The target is a response regulator from Planctomycetia, possibly a single domain of it.

Target sequence: MTATLPQRDLHILITDDDPNMRAMLREIVEAVGAFKTHLAANGNEACEIAQSETVHLALLDYQMPQLTGMETLQLLRQMQEVLPAILITADATLELVRKAMNAQFYSVIPKPFSKNVVTTTVVRALIRFYGDNVVENPKNGEPPASKPAEPAATTPDKPLQ

Starting nanobody, numbered sequentially along the chain: QVQLQESGGGLVQPGGSLRLSCAASGRTDNLPTMGWFRQAPGKGREFVASILWILGKTDYTDSVKGRFTISRDNAKNTMYLQMNNLKPEDTATYYCARGRTYYPRLDPGEADHWGQGTQVTVSS

This is the structural model for those sequences.
């Protein structure tokens, strides 16, 4: 899977209280493209990162101590008006999915998950929110065309609100 | 830097009510968790109540649940503590505190700014 990876410095925040899950998600995300990944063990660490970095996509665990993934996203959006997020949860009941959609998560990924589901969902989210110019440099293929930072920053359609 | 000023303390009879205020000024954008602590003579400061400012999520020590209500007015950068059904054991100096974290409960070691305190005395 080598097409459509971003050409610019996109920052992906991964928040999960399980260190093995954080490491697994980081590995999956970094295999997709040359992203800058940030790992947080909880919602407070996620907020600290968002205060010092512009985050372009958040992967949030739902069940975390003291602050759920939904509460964490609410805090993050006070710090960054536009922040697409993917909820990753072992408790993907119909009720939780409905709540996540009302909270304007881009998607909900149930645990356990396949690498392909995470990869596909991340790529789709990045394209939806940052546009077609998030083209990936092929890892094993052709020399990529050099592309300047393009008006995918001109917001493909609408911020996630 | 943030400055915190408490007000609203006083003398009240058992069963009475008081409302404390804590006005925050200075750096007040995206306030973290804030809270109230109290200290009776000869004792350490104890947690009373806290509010995760952005979400409005609250926490209380057990002895005040159902009697005290913490709230905030974001437009005025002011936190309140409504204290009802006051008891003699509520007598203390009450301090407002600003934390450095975004958890619903404010631990005292996570408070980085304190007000000067306001006295509450519950006495017959």
């Amino acid at each position: 899977m080598t097409a459509t990876l971003p050409q610019r410095d996109l920052h992906i925040l991964i928040t999960d209280d399980d260190p093995n899950m954080r490491a697994m998600l980081r590995e999956i995300v970094e295999a997709v493209g040359a992203f800058k990944t940030h790992l947080a063990a909880n919602g407070n660490e996620a907020c600290e990162i968002a205060q010092s970095e512009t985050v372009h996509l958040a992967l949030l665990d739902y069940q975390m101590p003291q602050l759920t993934g939904m509460e964490t996203l609410q805090l993050l959006r006070q710090m960054q008006e536009v922040l697409p997020a993917i909820l990753i949860t072992a408790d993907a009941t119909l009720e939780l999915v409905r709540k996540a959609m009302n909270a304007q998560f881009y998607s909900v990924i149930p645990k356990p998950f396949s690498k392909n589901v995470v990869t596909t969902t991340v790529v789709r989210a990045l394209i939806r929110f940052y546009g077609d110019n998030v083209v990936e440099n092929p890892k094993n293929g052709e020399p990529p065309a050099s592309k300047p930072a393009e008006p995918a920053a001109t917001t493909p359609d609408k911020p996630l609100q | 830097q943030v400055q915190l000023q408490e007000s609203g303390g006083g003398l009240v009879q058992p069963g009475g009510s008081l409302r404390l205020s804590c006005a925050a000024s200075g750096r007040t954008d995206n306030l973290p968790t804030m809270g109230w602590f109290r200290q009776a003579p000869g004792k350490g400061r104890e947690f009373v109540a806290s509010i995760l400012w952005i979400l409005g999520k609250t926490d209380y020590t057990d002895s005040v649940k159902g009697r005290f209500t913490i709230s905030r007015d974001n437009a005025k950068n002011t936190m309140y503590l409504q204290m009802n059904n006051l008891k003699p054991e509520d007598t203390a100096t009450y301090y407002c505190a600003r934390g450095r974290t975004y958890y619903p409960r404010l631990d005292p070691g996570e408070a980085d700014h304190w007000g000067q305190g306001t006295q509450v005395t519950v006495s017959s």

All structures and effects on binding here are computational predictions, not measurements.

## Variant 1

Problem: Does binding weaken after changing the binder's Leu55 to Pro?

Solution: Yes, predicted binding drops sharply. Leu55, in CDR2, rests against the target's helical Glu71, Gln74 and Leu75, and the variant cannot be placed reliably. Proline's short reach and constrained backbone may disrupt that fit.

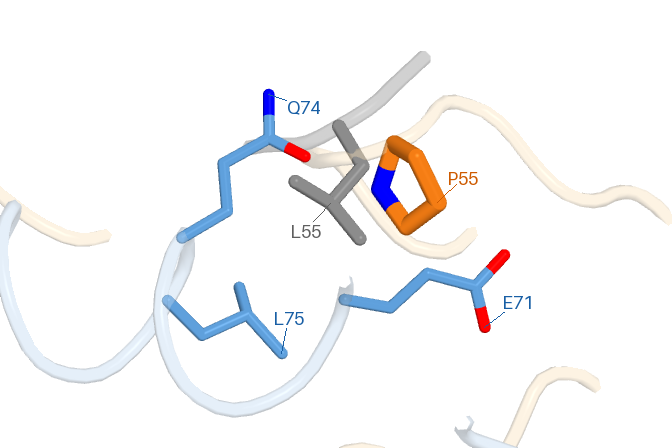
Leu55 to Pro beside Glu71, Gln74 and Leu75, with the old side chain gray, the new orange and target residues blue. Only one of the repeated predictions is pictured each time, with dashes for its possible hydrogen bonds; a bond that most other predictions lack is treated as absent in the text.

## Variant 2

Problem: Rate Tyr103 to Phe: helps, hurts, or neutral?

Solution: It helps predicted binding and is carried forward. In CDR3, Tyr103 hydrogen-bonds to the target's Asn42 and contacts Asn44 and Gln66. Phenylalanine gives up the bond but lies against those residues and Leu67 too, suggesting that ring packing matters more than the hydroxyl.

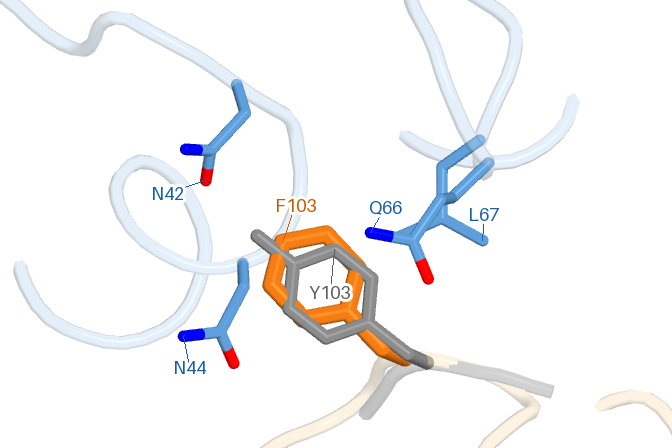
Tyr103 to Phe beside Asn42, Asn44, Gln66 and Leu67.

## Variant 3

Problem: Is Ile54 to Asn with Phe103 to Trp affinity-enhancing, affinity-reducing, or neutral?

Solution: Strongly affinity-reducing, by prediction. CDR2's Ile54 sits against the target's Leu75 and Gln78, and the variant finds no convincing placement. Polar asparagine may suit Leu75 poorly, or tryptophan may crowd Phe103's site.

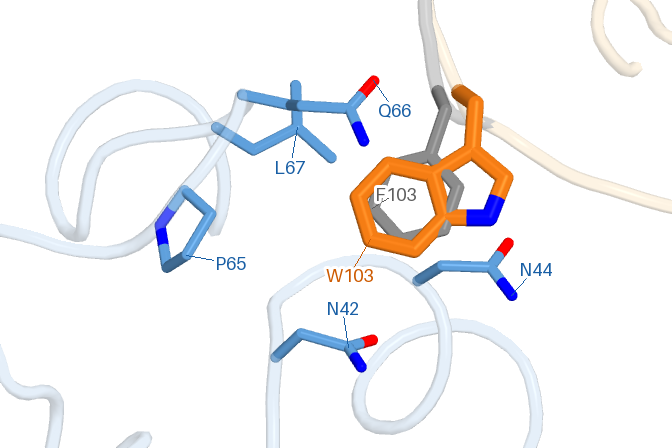
Phe103 to Trp beside Asn42, Asn44, Gln66 and Leu67.

## Variant 4

Problem: Does binding weaken after Thr101 to Asn and Tyr102 to Glu?

Solution: Yes, predicted binding falls steeply. In CDR3, Thr101 only grazes the target's Asn44, while Tyr102 contacts Cys47 and Met79 and hydrogen-bonds to Gln51 and, through its backbone, Asn44. The variant's position is uncertain. Putting a charge on this partly nonpolar surface is plausibly costly, though Asn101 may contribute.

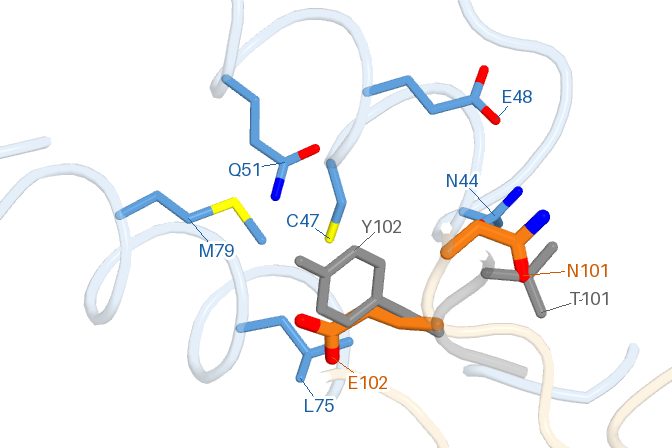
Thr101 to Asn and Tyr102 to Glu, overlaid on the earlier pose near Asn44, Cys47, Gln51 and Met79.

## Variant 5

Problem: Rate Lys57 to His with Phe103 to Val: helps, hurts, or neutral?

Solution: The pair hurts predicted binding badly. CDR2's Lys57 forms a salt bridge with the target's Glu71, which shorter, mostly uncharged histidine is unlikely to keep, and valine lacks Phe103's broad ring. No dependable complex emerges, and either substitution could be responsible.

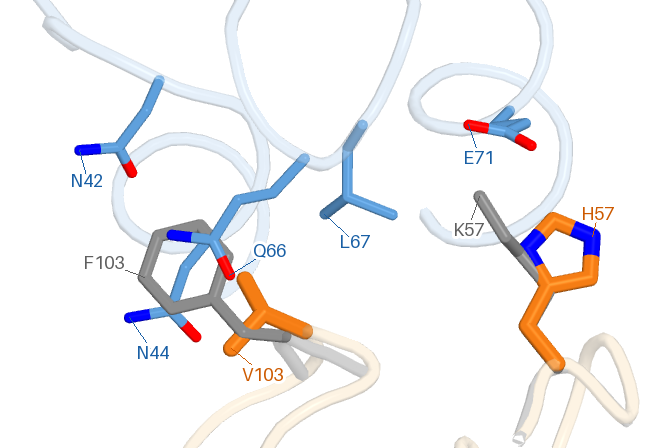
Lys57 to His and Phe103 to Val, overlaid on the earlier pose near Asn44, Gln66, Leu67 and Glu71.

## Variant 6

Problem: Classify Tyr102 to His with Phe103 to Ile: affinity-enhancing, affinity-reducing, or neutral?

Solution: Markedly affinity-reducing, as modelled. Both neighboring CDR3 side chains shrink, and the binding geometry becomes unclear. Together they probably cover less of the target, from Cys47 and Met79 across to Gln66 and Leu67.

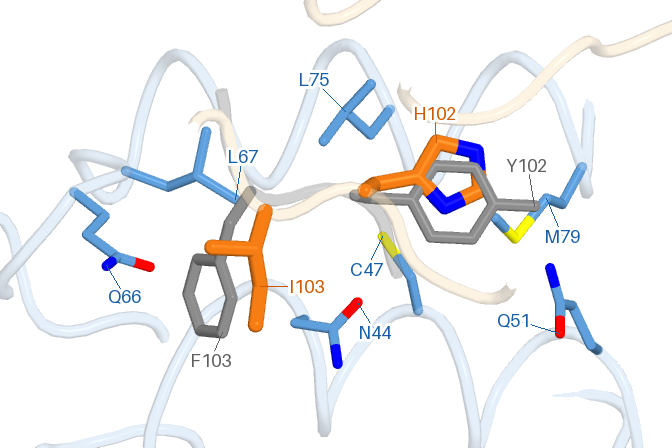
Tyr102 to His and Phe103 to Ile beside Asn44, Cys47, Gln66, Leu67 and Met79.

## Variant 7

Problem: Does binding weaken after Tyr102 to Leu?

Solution: Yes, predicted binding weakens greatly. This substitution alone leaves the nanobody without a trustworthy placement, so hydrophobicity seems insufficient here. Leucine probably cannot span the target's Cys47, Gln51 and Met79 as a large ring does.

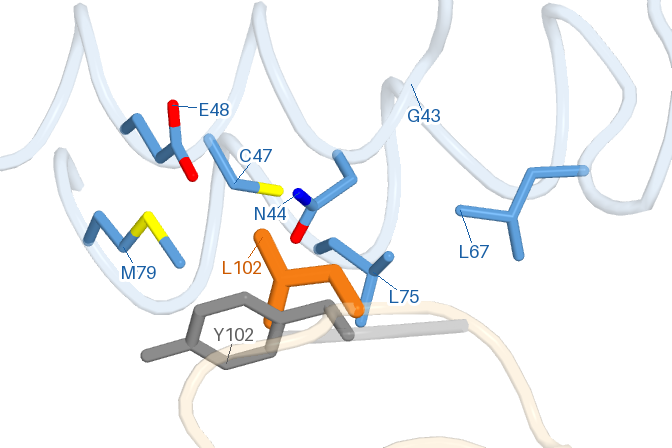
Tyr102 to Leu, overlaid on the earlier pose near Asn44, Cys47, Leu75 and Met79.

## Variant 8

Problem: Rate Leu55 to Tyr with Tyr102 to Ile: helps, hurts, or neutral?

Solution: It hurts predicted binding severely. No clear arrangement on the target emerges. Removing the ring at 102 could suffice, as with leucine, so the effect of bulky Tyr55 near the target's Gln74 and Leu75 is unresolved.

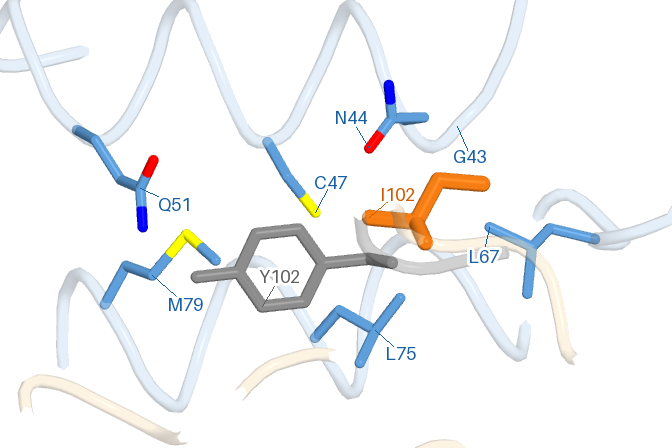
Tyr102 to Ile, overlaid on the earlier pose near Cys47, Gln51, Leu75 and Met79.

## Variant 9

Problem: Classify Asn30 to Tyr with Arg100 to Leu: affinity-enhancing, affinity-reducing, or neutral?

Solution: Strongly affinity-reducing, in the prediction. CDR1's Asn30 hydrogen-bonds to the backbone of the target's Gln78, and CDR3's Arg100 just brushes Asn44. Such light contacts do not readily explain why the variant cannot be reliably positioned; altered loop shape is one possibility.

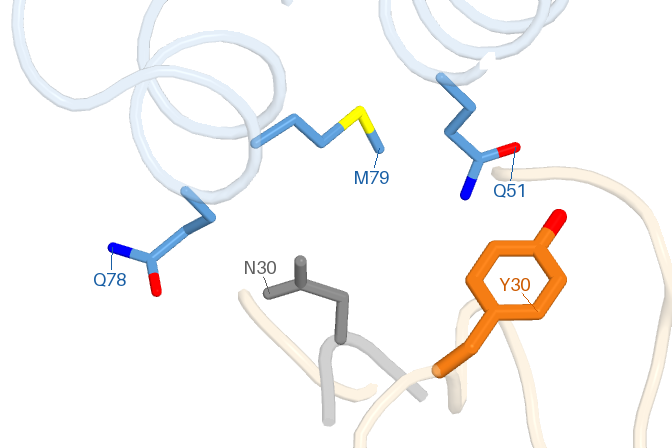
Asn30 to Tyr, overlaid on the earlier pose near Gln51, Gln78 and Met79.

## Variant 10

Problem: Does binding weaken after Ile54 to Val and Tyr102 to Trp?

Solution: No, predicted binding improves, and both substitutions are kept. Val54 still meets the target's Leu75 and Gln78. Trp102 retains the backbone bond to Asn44 and the packing against Cys47, Gln51 and Met79, and also reaches Leu75. The hydrogen bonds from Tyr102 to Gln51 and from Asn30 to Gln78 disappear. Broader ring coverage may outweigh them, although neither substitution is tested alone.

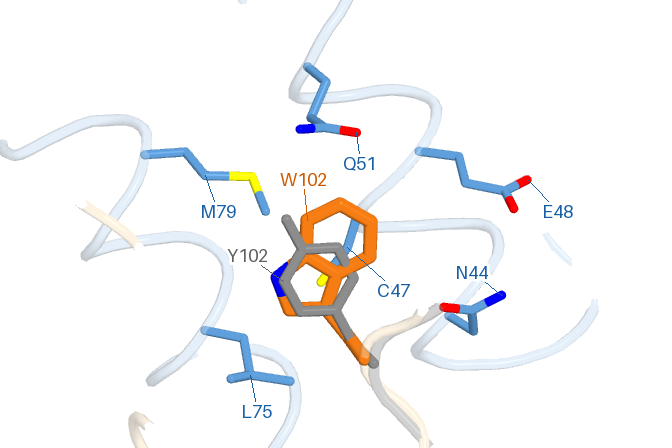
Tyr102 to Trp beside Asn44, Cys47, Gln51, Leu75 and Met79.

## Variant 11

Problem: Rate Leu52 to Val with Pro108 to Glu: helps, hurts, or neutral?

Solution: It helps predicted binding, and both substitutions join the best design so far. CDR2's Leu52 presses on the target's Leu75, whereas valine only skims it. Position 108, in CDR3, has no consistent target contact either way. The binder's Thr101 trades a hydrogen bond to Asn44 for packing against it. These shifts do not clearly explain the gain.

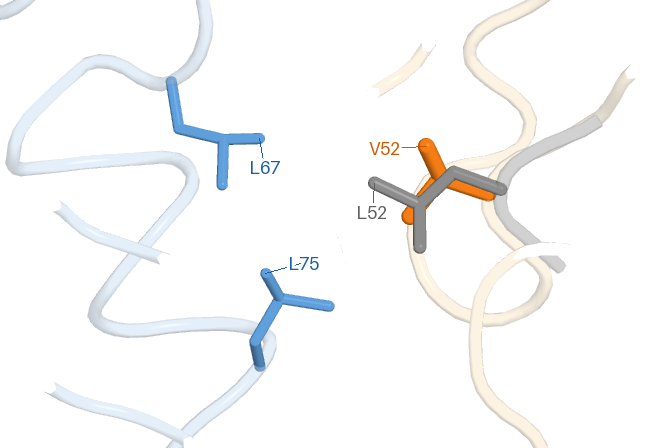
Leu52 to Val beside Leu67 and Leu75.

## Variant 12

Problem: Classify Phe103 to Thr with Pro104 to Thr: affinity-enhancing, affinity-reducing, or neutral?

Solution: Heavily affinity-reducing, as computed. Of Phe103's target partners, Thr103 keeps only Asn44. Pro104 lies against Gln66 and Leu67, but Thr104 merely grazes Gln66. The loss likely reflects CDR3 giving up most of its hold on that target loop.

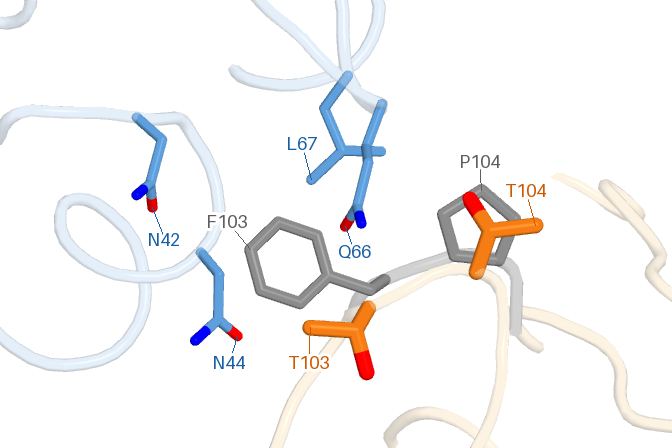
Phe103 to Thr and Pro104 to Thr beside Asn42, Asn44, Gln66 and Leu67.

## Variant 13

Problem: Does binding weaken after Leu55 to Tyr and Lys57 to Arg?

Solution: Yes, predicted binding declines drastically. Lys57 here both pairs with the target's Glu71 and hydrogen-bonds to Gln66's backbone. Arginine preserves the charge, yet the variant has no well-defined placement. Either larger side chain might fit poorly around Glu71.

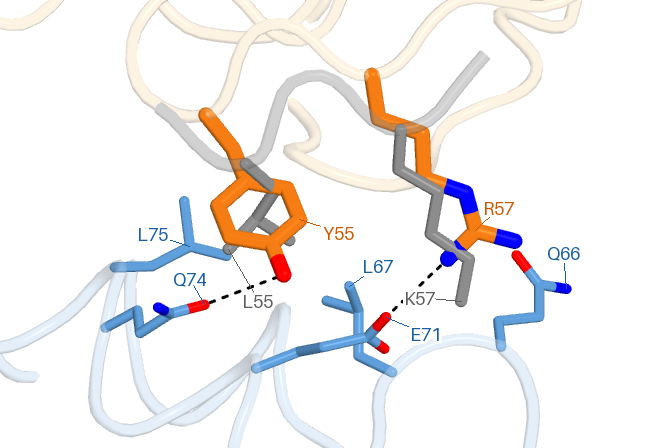
Leu55 to Tyr and Lys57 to Arg beside Gln66, Glu71, Gln74 and Leu75.

## Variant 14

Problem: Rate Lys57 to Asn: helps, hurts, or neutral?

Solution: It hurts predicted binding. Asparagine hydrogen-bonds to the target's Glu71 but loses the salt bridge, the packing there and the bond to Gln66's backbone. Lysine's charge and reach both appear useful.

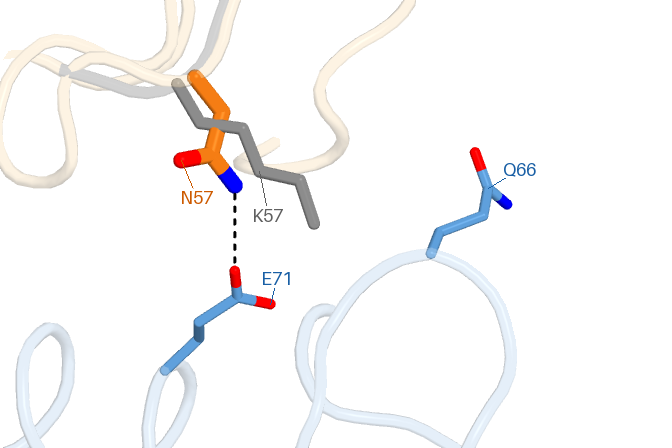
Lys57 to Asn beside Gln66 and Glu71.

## Variant 15

Problem: Classify Val52 to Ile with Phe103 to Ile: affinity-enhancing, affinity-reducing, or neutral?

Solution: Affinity-reducing, by prediction. Ile52 adds a faint contact with the target's Leu67, while Ile103 keeps Asn44 but loses Asn42, Gln66 and Leu67. Elsewhere, the binder's Asn30 gains contact with Met79, and Lys57 stops packing against Glu71. The missing ring is a likely, though not isolated, cause.

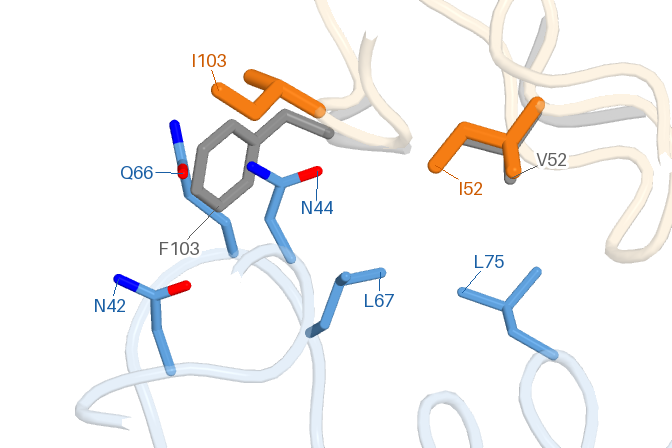
Val52 to Ile and Phe103 to Ile beside Asn42, Asn44, Gln66, Leu67 and Leu75.

## What the predictions favor

The best design overall is variant 11, carrying Leu52 to Val, Ile54 to Val, Tyr102 to Trp, Tyr103 to Phe and Pro108 to Glu. Its interface is confidently modelled, and its predicted binding is far better than the starting nanobody's.

Final sequence: QVQLQESGGGLVQPGGSLRLSCAASGRTDNLPTMGWFRQAPGKGREFVASIVWVLGKTDYTDSVKGRFTISRDNAKNTMYLQMNNLKPEDTATYYCARGRTWFPRLDEGEADHWGQGTQVTVSS

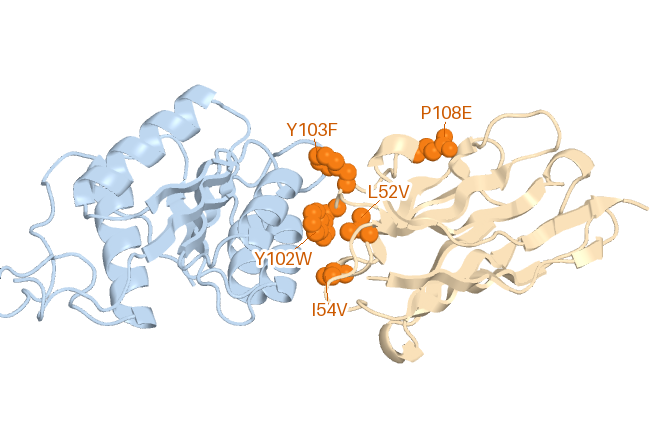
The final complex, with the target pale blue, the binder pale orange and substituted side chains as orange spheres.

In CDR3, the predictions favor a large aromatic at 102, with tryptophan covering the target's Cys47, Gln51, Leu75 and Met79 while its backbone bonds to Asn44. They prefer phenylalanine at 103, against Asn42, Asn44, Gln66 and Leu67, with Thr101 and Pro104 packing alongside. In CDR2, they favor aliphatic residues at 54 and 55 against the helix bearing Leu75, and lysine at 57 to reach Glu71 and Gln66.

They argue against replacing either aromatic ring with a smaller side chain, placing proline at 55, or removing the charge at 57. Asparagine at 54, tyrosine at 55, arginine at 57 and tryptophan at 103 also warrant caution, though each appears only alongside another substitution.